Interviewer: The target is a DUF4192 domain-containing protein from Actinomycetota.

Target sequence: MSTATAVDYRDEDFARSVRSFLVDVDSHELNALQQDGATAIIDLAGEYESMGCSVNTLLKARVLGRLSDIQVRDFALGSHNHKSMATYLVMWTELLSMAPPGSIAPVASLCAAIAYESADKQSAAQYLGRAIADDGRYSLATLLQRVFASGWPINAFAAMRADLHPKVCAMIFG

Starting minibinder: QKPLSFVEQEEKIEKEFEKVEEEISKVGELSEEQKKKLKEFLKVLRKGGSESFKEAFLEEFKRFLRELRRRRRRRRR

The two are predicted to dock like this:
């Protein structure tokens, strides 16, 4: 009987941690929370770049929680480039596997964007299906379904993200 | 300071949406059904992203519309 082993079954504690980082759009501290979220993404991606993984469970919860903010989500969408795409996919797919219900749609949508740019349309559609199952009206997933179905060239989508990132950085960091 | 910047950016982006909707109406290569679908897509976009996302997407969407018109003009009588 293996029930005495403390395994990774800490979903309730992790879910609570993610909820503690959710962002209220009416917060007086909104810009500071957006800066915190963007910084968390940079720091976590740095760990994946250097080590291929991260043991920083609190940082992972912080990233997932801050993705509830549309500016932080769009910062995340614009964060990868051709060279870093594989690292970001490893990071986002691990976060997707950990995301509690209600926090799946943002990170699933980020995975879909990378899959589409990797010419993996089947995985992109599956990731968007996960996002919609979590939140049936999640705006980014709905937009990406229409973008991908319309046959936008991969290069045009990558160009949009490259144009997006400096704009969202200016809004967050000023 | 920030409220004025947000208001100005929102007004700029809304003017861009109106321009793109007008451009869609002018593309003779699109059927009325296609024009309707593209305008419905813009409604989703208005709700879906940050102002930065909307701006970036509209810039690429205008490029797409210009390419569509250029391709159709190559047909000969």
């Amino acid at each position: 009987m293996s029930t005495a082993t403390a395994v990774d079954y800490r979903d309730e504690d992790f879910a609570r941690s993610v909820r503690s980082f959710l962002v209220d759009v009416d917060s007086h501290e909104l810009n500071a929370l957006q800066q915190d979220g963007a910084t968390a993404i940079i720091d976590l991606a740095g760990e994946y770049e250097s080590m291929g993984c991260s043991v920083n469970t609190l940082l992972k919860a912080r990233v997932l929680g801050r993705l509830s903010d549309i500016q932080v989500r769009d910062f995340a969408l614009g964060s990868h480039n051709h060279k870093s795409m594989a690292t970001y996919l490893v990071m986002w797919t691990e976060l997707l596997s950990m995301a509690p219900p209600g926090s799946i749609a943002p990170v699933a949508s980020l995975c879909a964007a990378i899959a589409y740019e990797s010419a993996d349309k089947q995985s992109a559609a599956q990731y968007l299906g996960r996002a919609i199952a979590d939140d049936g009206r999640y705006s980014l997933a709905t937009l990406l379904q229409r973008v991908f179905a319309s046959g936008w060239p991969i290069n045009a989508f990558a160009a949009m993200r490259a144009d997006l990132h400096p704009k969202v950085c200016a809004m967050i960091f000023g | 300071q920030k409220p004025l910047s947000f208001v100005e950016q929102e007004e700029k982006i809304e003017k861009e949406f109106e321009k793109v909707e007008e451009e869609i109406s002018k593309v003779g290569e699109l059927s009325e059904e296609q024009k309707k679908k593209l305008k419905e897509f813009l409604k989703v976009l208005r709700k879906g992203g940050s102002e930065s996302f909307k701006e970036a997407f509209l810039e690429e969407f205008k490029r797409f519309l210009r390419e569509l018109r250029r391709r159709r003009r190559r047909r000969r009588r």

Designer: Every structure and outcome here is a prediction, and none rests on a binding measurement.

Interviewer: What does p.Gln9Asn/p.Val44Ile/p.Glu55Arg do to the binder? Its Gln9 rests on target Met171, Val44 on target Thr142 and Leu143, and Glu55 on target Lys167.

Designer: This mutant ranks worse than the starting design, which remains the reference. It cannot be placed reliably on the target. Arg55 might repel target Lys167, but no single change can be blamed.

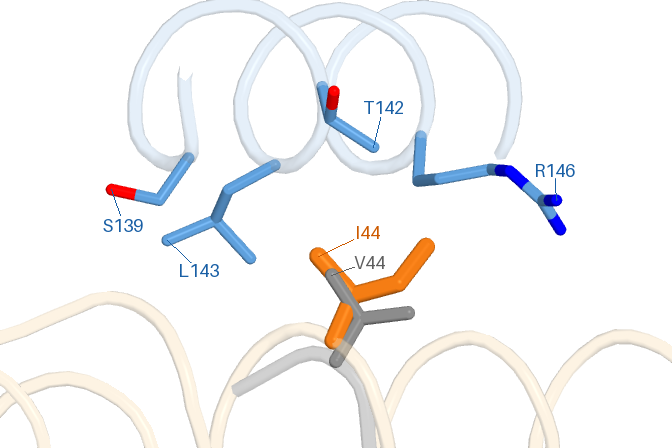
The p.Val44Ile change, with the old side chain gray, the new one orange, and target Ser139, Thr142, Leu143 and Arg146 blue. The close-ups each come from a single predicted structure, whose polar contacts are dashed; a bond that most other predictions lack is treated as absent in the text.

Interviewer: In binder helix 2, Phe41 lies against target Leu143, Arg146 and Val147. What about p.Phe41Tyr?

Designer: It is a poorer predicted binder, with no dependable bound arrangement. The added hydroxyl may be hard to accommodate at a largely nonpolar contact.

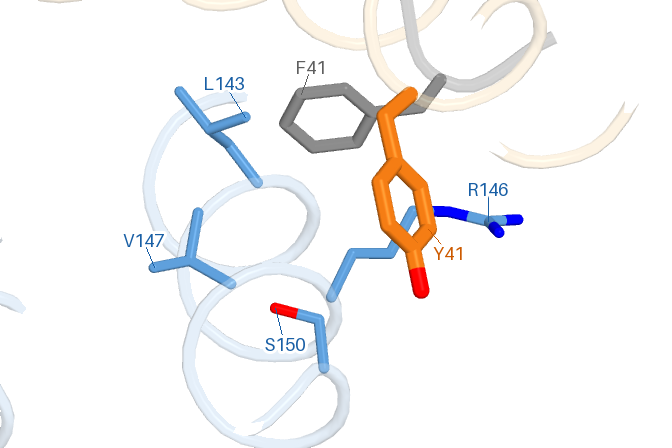
The p.Phe41Tyr change beside target Leu143, Arg146 and Val147.

Interviewer: And p.Glu60Ala, in helix 3? The glutamate contacts target Trp152, Ala159 and Met160.

Designer: That ranks better and becomes the reference. Ala60 still meets target Trp152 and Met160, though binder Ser52 loses a hydrogen bond to the backbone of target Lys167. Removing a charge from a hydrophobic patch probably outweighs the lost contacts.

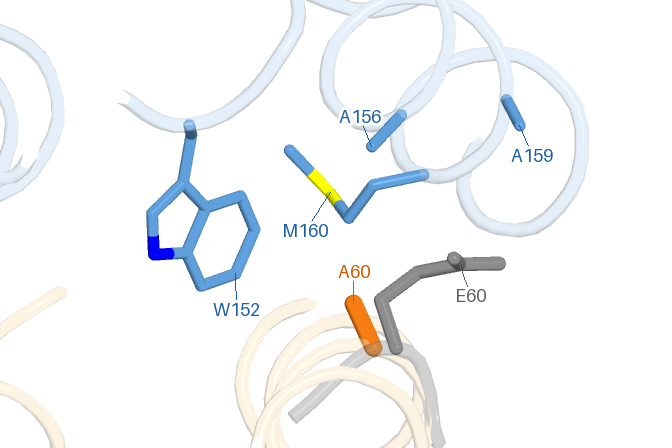
The p.Glu60Ala change near target Trp152, Ala159 and Met160.

Interviewer: One turn away, binder Ala56 sits against target Met160, Asp163 and Leu164. How does p.Ala56Asp fare?

Designer: It ranks far worse, and its position on the target is uncertain. Aspartate would likely crowd a negative charge between hydrophobic side chains, right beside the target's acidic Asp163.

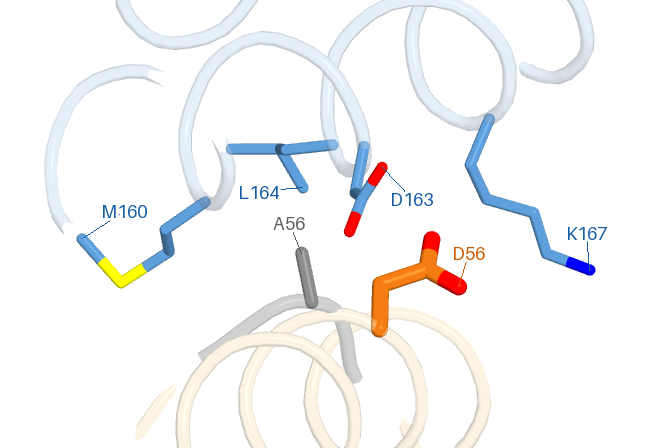
The p.Ala56Asp change among target Met160, Asp163 and Leu164.

Interviewer: Ser50, in the binder loop before helix 3, hydrogen-bonds to target Gln71 and Asp74, and its backbone also bonds to that aspartate. What happens with p.Ser50Asn?

Designer: The mutant is a far poorer predicted binder, with no trustworthy complex to inspect. Asparagine is polar too, but may be too long to reproduce serine's bonds in this reference.

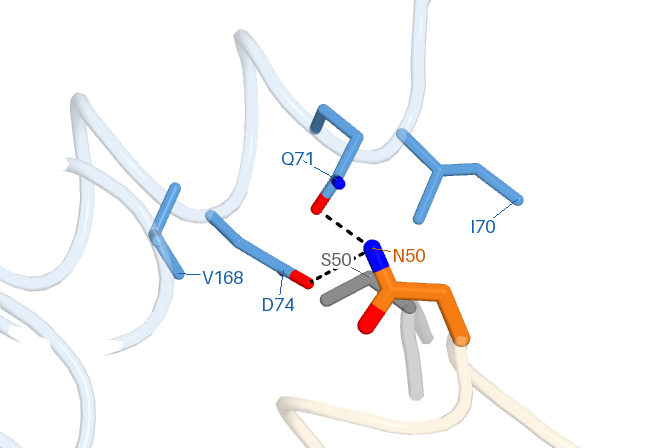
The p.Ser50Asn change facing target Gln71 and Asp74.

Interviewer: And p.Ser50Pro, replacing the same hydrogen-bonding serine?

Designer: It also ranks far worse and finds no convincing placement. Proline has neither a hydroxyl nor a backbone NH, so it presumably removes bonds this version of the loop relies on.

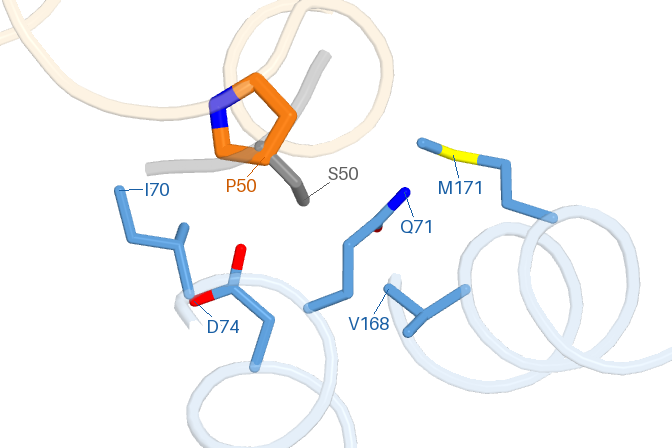
The p.Ser50Pro change with target Ile70, Gln71 and Asp74.

Interviewer: Consider p.Gly48Val/p.Ser52Leu/p.Ala60Phe. The backbone of loop residue Gly48 bonds to target Arg73, Ser52 contacts target Lys167 and Val168, and Ala60 meets target Trp152 and Met160.

Designer: It ranks about level with the reference and is not kept. Val48 meets target Leu143, Leu52 adds target Met171, and Phe60 adds target Ala159 and Asp163. However, the loop's backbone bonds to target Arg73 and Asp74 disappear, so gains and losses may cancel.

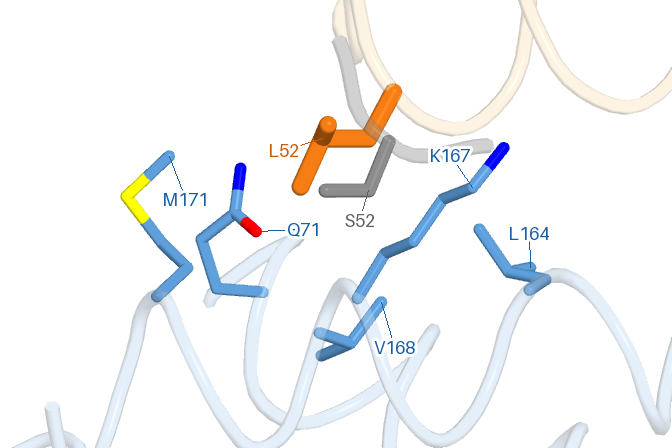
The p.Ser52Leu change beside target Lys167, Val168 and Met171.

Interviewer: Binder Gly49, also in the loop, only grazes target Ile70, Arg73 and Asp74. What comes of p.Gly49Phe?

Designer: A far better predicted binder, and the new reference. The ring settles against target Ser139, Leu140 and Leu143, probably burying nonpolar surface that glycine cannot cover. Nearby contacts shift: binder Leu45 leaves target Leu143, binder Phe53 leaves target Leu140, and binder Ser52 regains its bond to the backbone of target Lys167.

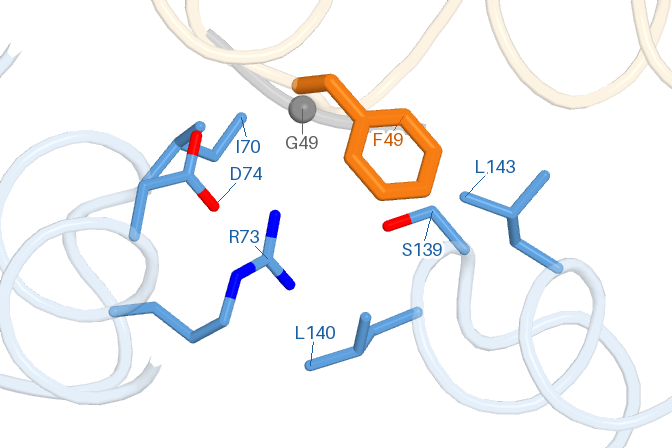
The p.Gly49Phe change with target Ser139, Leu140 and Leu143.

Interviewer: How about p.Phe41Ile/p.Ser52Gln/p.Phe64Leu? Phe41 now touches target Leu143, Arg146, Val147 and Ser150. In helix 3, Ser52 engages target Lys167 and Val168, and Phe64 lies on target Ser150 and Trp152.

Designer: This ranks better, so all three changes join the reference. Ile41 retains target Arg146 and Val147, Gln52 hydrogen-bonds to target Gln71 while touching Lys167 and Met171, and Leu64 covers target Trp152 and Pro153. Binder Glu55 gains a salt bridge with target Lys167, while binder Glu40 loses one with target Arg146. The smaller hydrophobic side chains may fit more easily, or the new polar contacts may help, but their effects cannot be separated.

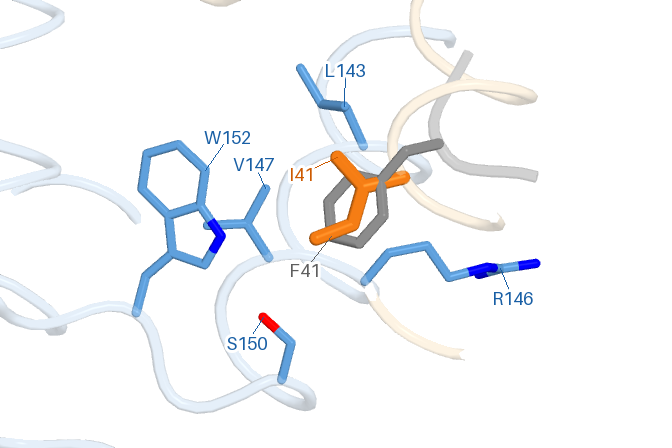
The p.Phe41Ile change near target Leu143, Arg146 and Val147.

Interviewer: Lys37, in binder helix 2, just brushes target Ala149 and Ser150. What does p.Lys37Val do?

Designer: The ranking hardly moves, and lysine stays. Valine does rest on target Ser150, but that small peripheral contact seems to add little.

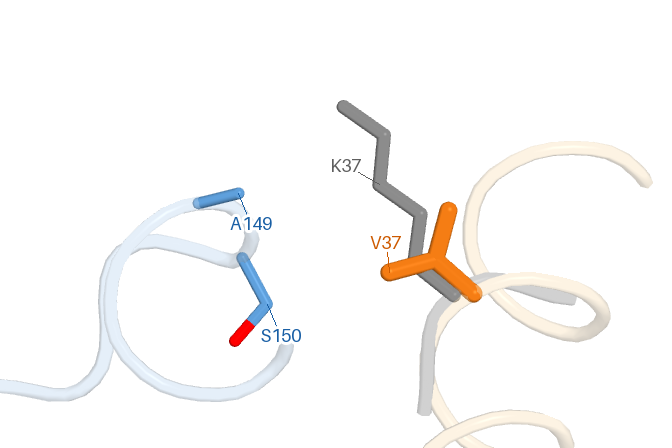
The p.Lys37Val change beside target Ala149 and Ser150.

Interviewer: Take p.Leu38Val/p.Gln52Lys/p.Phe57Arg. Leu38 in helix 2 skims target Ser150 and Trp152, and Gln52 engages target Gln71, Lys167 and Met171. Phe57 in helix 3 nestles among target Leu143, Val147, Trp152 and Met160.

Designer: The mutant ranks far worse, with no credible bound model. Arg57 would put a charge into the hydrophobic center, and Lys52 could repel target Lys167. Both are plausible causes, though neither is isolated.

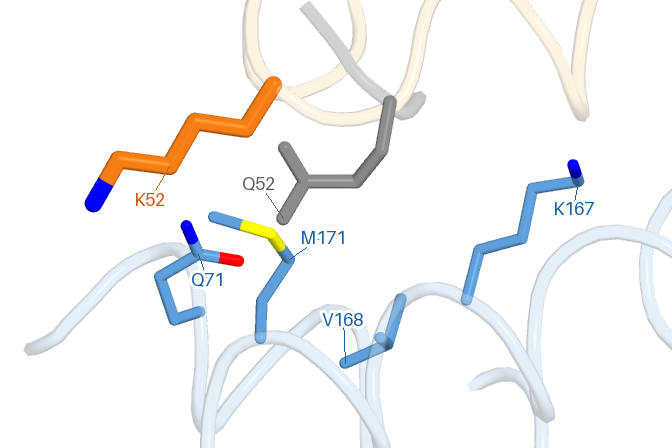
The p.Gln52Lys change near target Gln71, Lys167 and Met171.

Interviewer: What of p.Ser25Asp, in binder helix 1, where serine makes no lasting target contact?

Designer: It ranks about the same and is set aside. Aspartate makes no lasting contact either, which probably explains why the charge is tolerated.

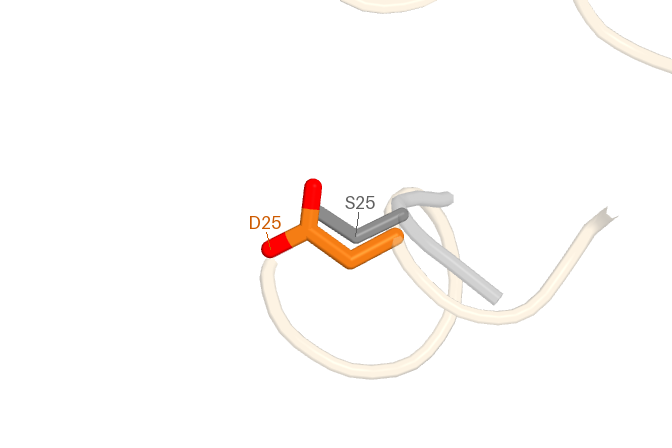
The p.Ser25Asp change, with no target residue near enough to draw.

Interviewer: And p.Gln52Met, replacing the glutamine that bonds to target Gln71 and touches Lys167 and Met171?

Designer: It is neither a better nor a poorer predicted binder, so glutamine remains. Methionine exchanges the hydrogen bond for contact with target Val168, and binder Glu55 loses its salt bridge. Nonpolar packing may make up the difference.

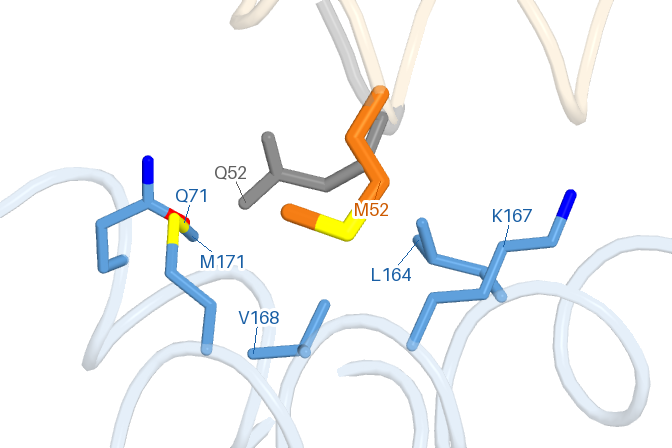
The p.Gln52Met change with target Lys167, Val168 and Met171.

Interviewer: In the present reference, binder Ser50 has only faint contact with target Gln71 and Asp74. How does p.Ser50Asp rank?

Designer: About level, and it is not adopted. Asp50 lies near the like charge of target Asp74 at no evident cost. With serine's earlier hydrogen bonds already gone, the loop may now depend more on binder Phe49.

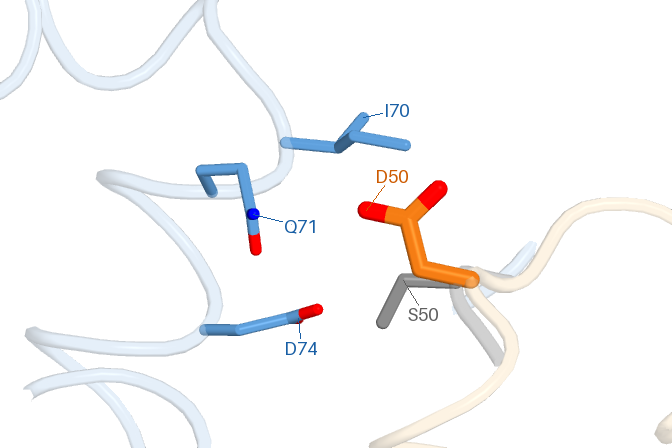
The p.Ser50Asp change facing target Ile70, Gln71 and Asp74.

Interviewer: Phe17, in binder helix 1, has no consistent partner on the target. What follows from p.Phe17Ile?

Designer: A comparable predicted binder, leaving the reference as it is. Ile17 also stays off the target. Loop hydrogen bonds to target Arg73 and Asp74 return while binder Glu55 loses its salt bridge, shifts that contacts at the changed position do not explain.

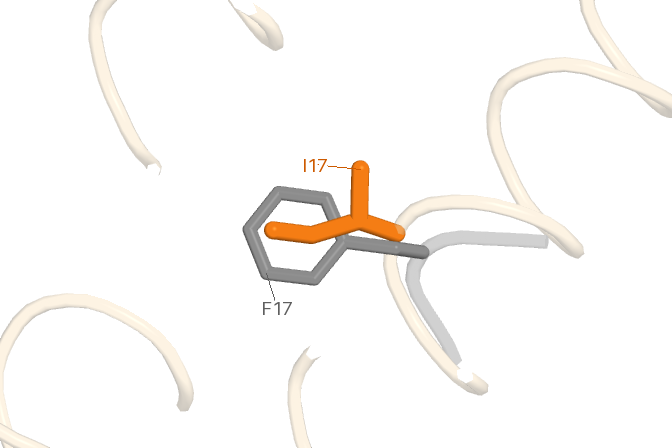
The p.Phe17Ile change, with no target residue within drawing range.

Interviewer: What about p.Glu55Leu? This glutamate lies along target Lys167 and forms a salt bridge with it.

Designer: The rank is essentially unchanged, and glutamate is retained. Leu55 makes no stable target contact, and binder Ala56 loses touch with target Asp163 and Lys167. The salt bridge apparently contributes little, as is common where water competes for charges.

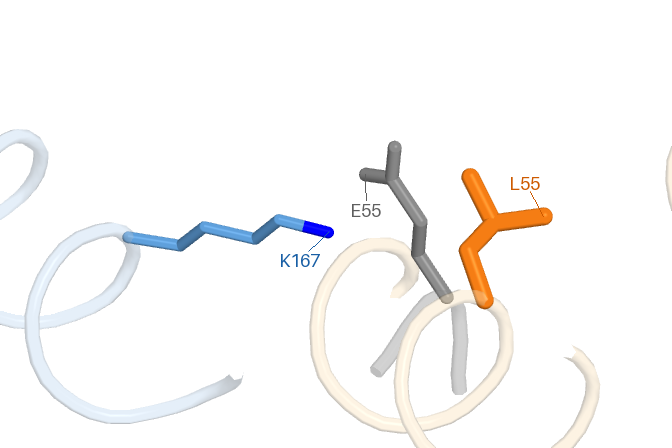
The p.Glu55Leu change beside target Lys167.

Interviewer: Back at binder Gln52, with its target partners Gln71, Lys167 and Met171, how does p.Gln52Tyr do?

Designer: It ranks alongside the reference without replacing it. Tyrosine keeps target Lys167 and Met171 but lacks the bond to Gln71, and binder Ile41 reaches target Trp152. That hydrogen bond again looks dispensable.

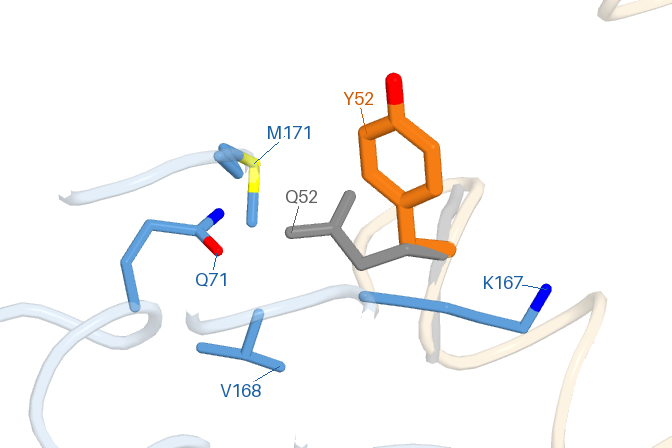
The p.Gln52Tyr change among target Gln71, Lys167 and Met171.

Interviewer: And p.Ser50Val, where the serine lightly touches target Gln71 and Asp74?

Designer: The ranking is much the same, so serine stays. Valine scarcely reaches target Ile70, Gln71 and Asp74, while binder Ile41 picks up target Trp152. This loop position seems to carry little of the interface now.

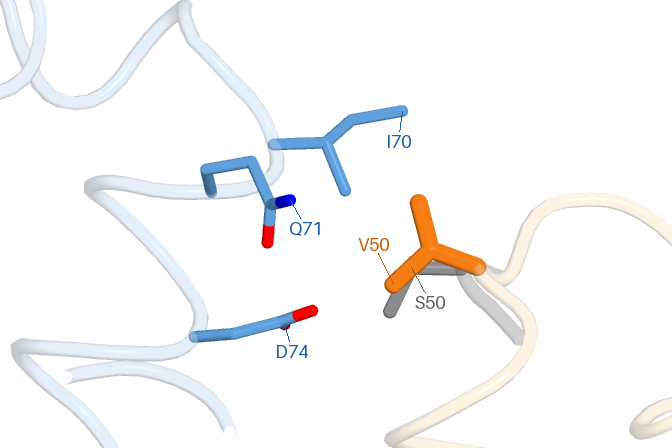
The p.Ser50Val change near target Ile70, Gln71 and Asp74.

Interviewer: Which design ranks best overall?

Designer: The one carrying p.Phe41Ile/p.Gly49Phe/p.Ser52Gln/p.Glu60Ala/p.Phe64Leu. It is a far better predicted binder than the start, with a confidently modelled interface.

Its sequence: QKPLSFVEQEEKIEKEFEKVEEEISKVGELSEEQKKKLKEILKVLRKGFSEQFKEAFLEAFKRLLRELRRRRRRRRR

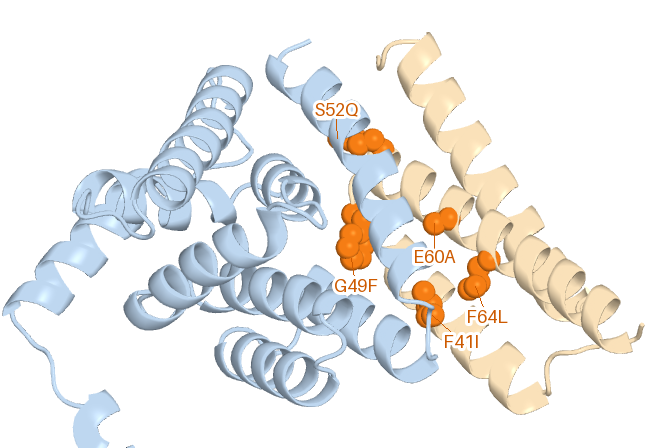
The whole final complex, with the target pale blue, the binder pale orange, and side chains that differ from the start as orange spheres.

Interviewer: So what does this target want from a binder?

Designer: The predictions favor a hydrophobic face built from helices 2 and 3 and their connecting loop. The clearest gain is phenylalanine at binder position 49, against target Ser139, Leu140 and Leu143. Binder Phe53 and Phe57 fill the center, flanked by aliphatic Ile41, Val44 and Leu45, while Phe61 and Leu64 cover target Trp152. Most of those assignments rest on modelled contacts rather than isolated changes.

They also favor a small nonpolar side chain at binder position 56 and an uncharged one, such as alanine, at 60. Position 52 accepts glutamine, methionine or tyrosine, and the salt bridge from 55 appears optional. Serine is preferred at 50 while it hydrogen-bonds to the target, but becomes replaceable once those bonds fade. The predictions argue against tyrosine at 41 and against charges within the hydrophobic face, at 56, 60 and probably 57.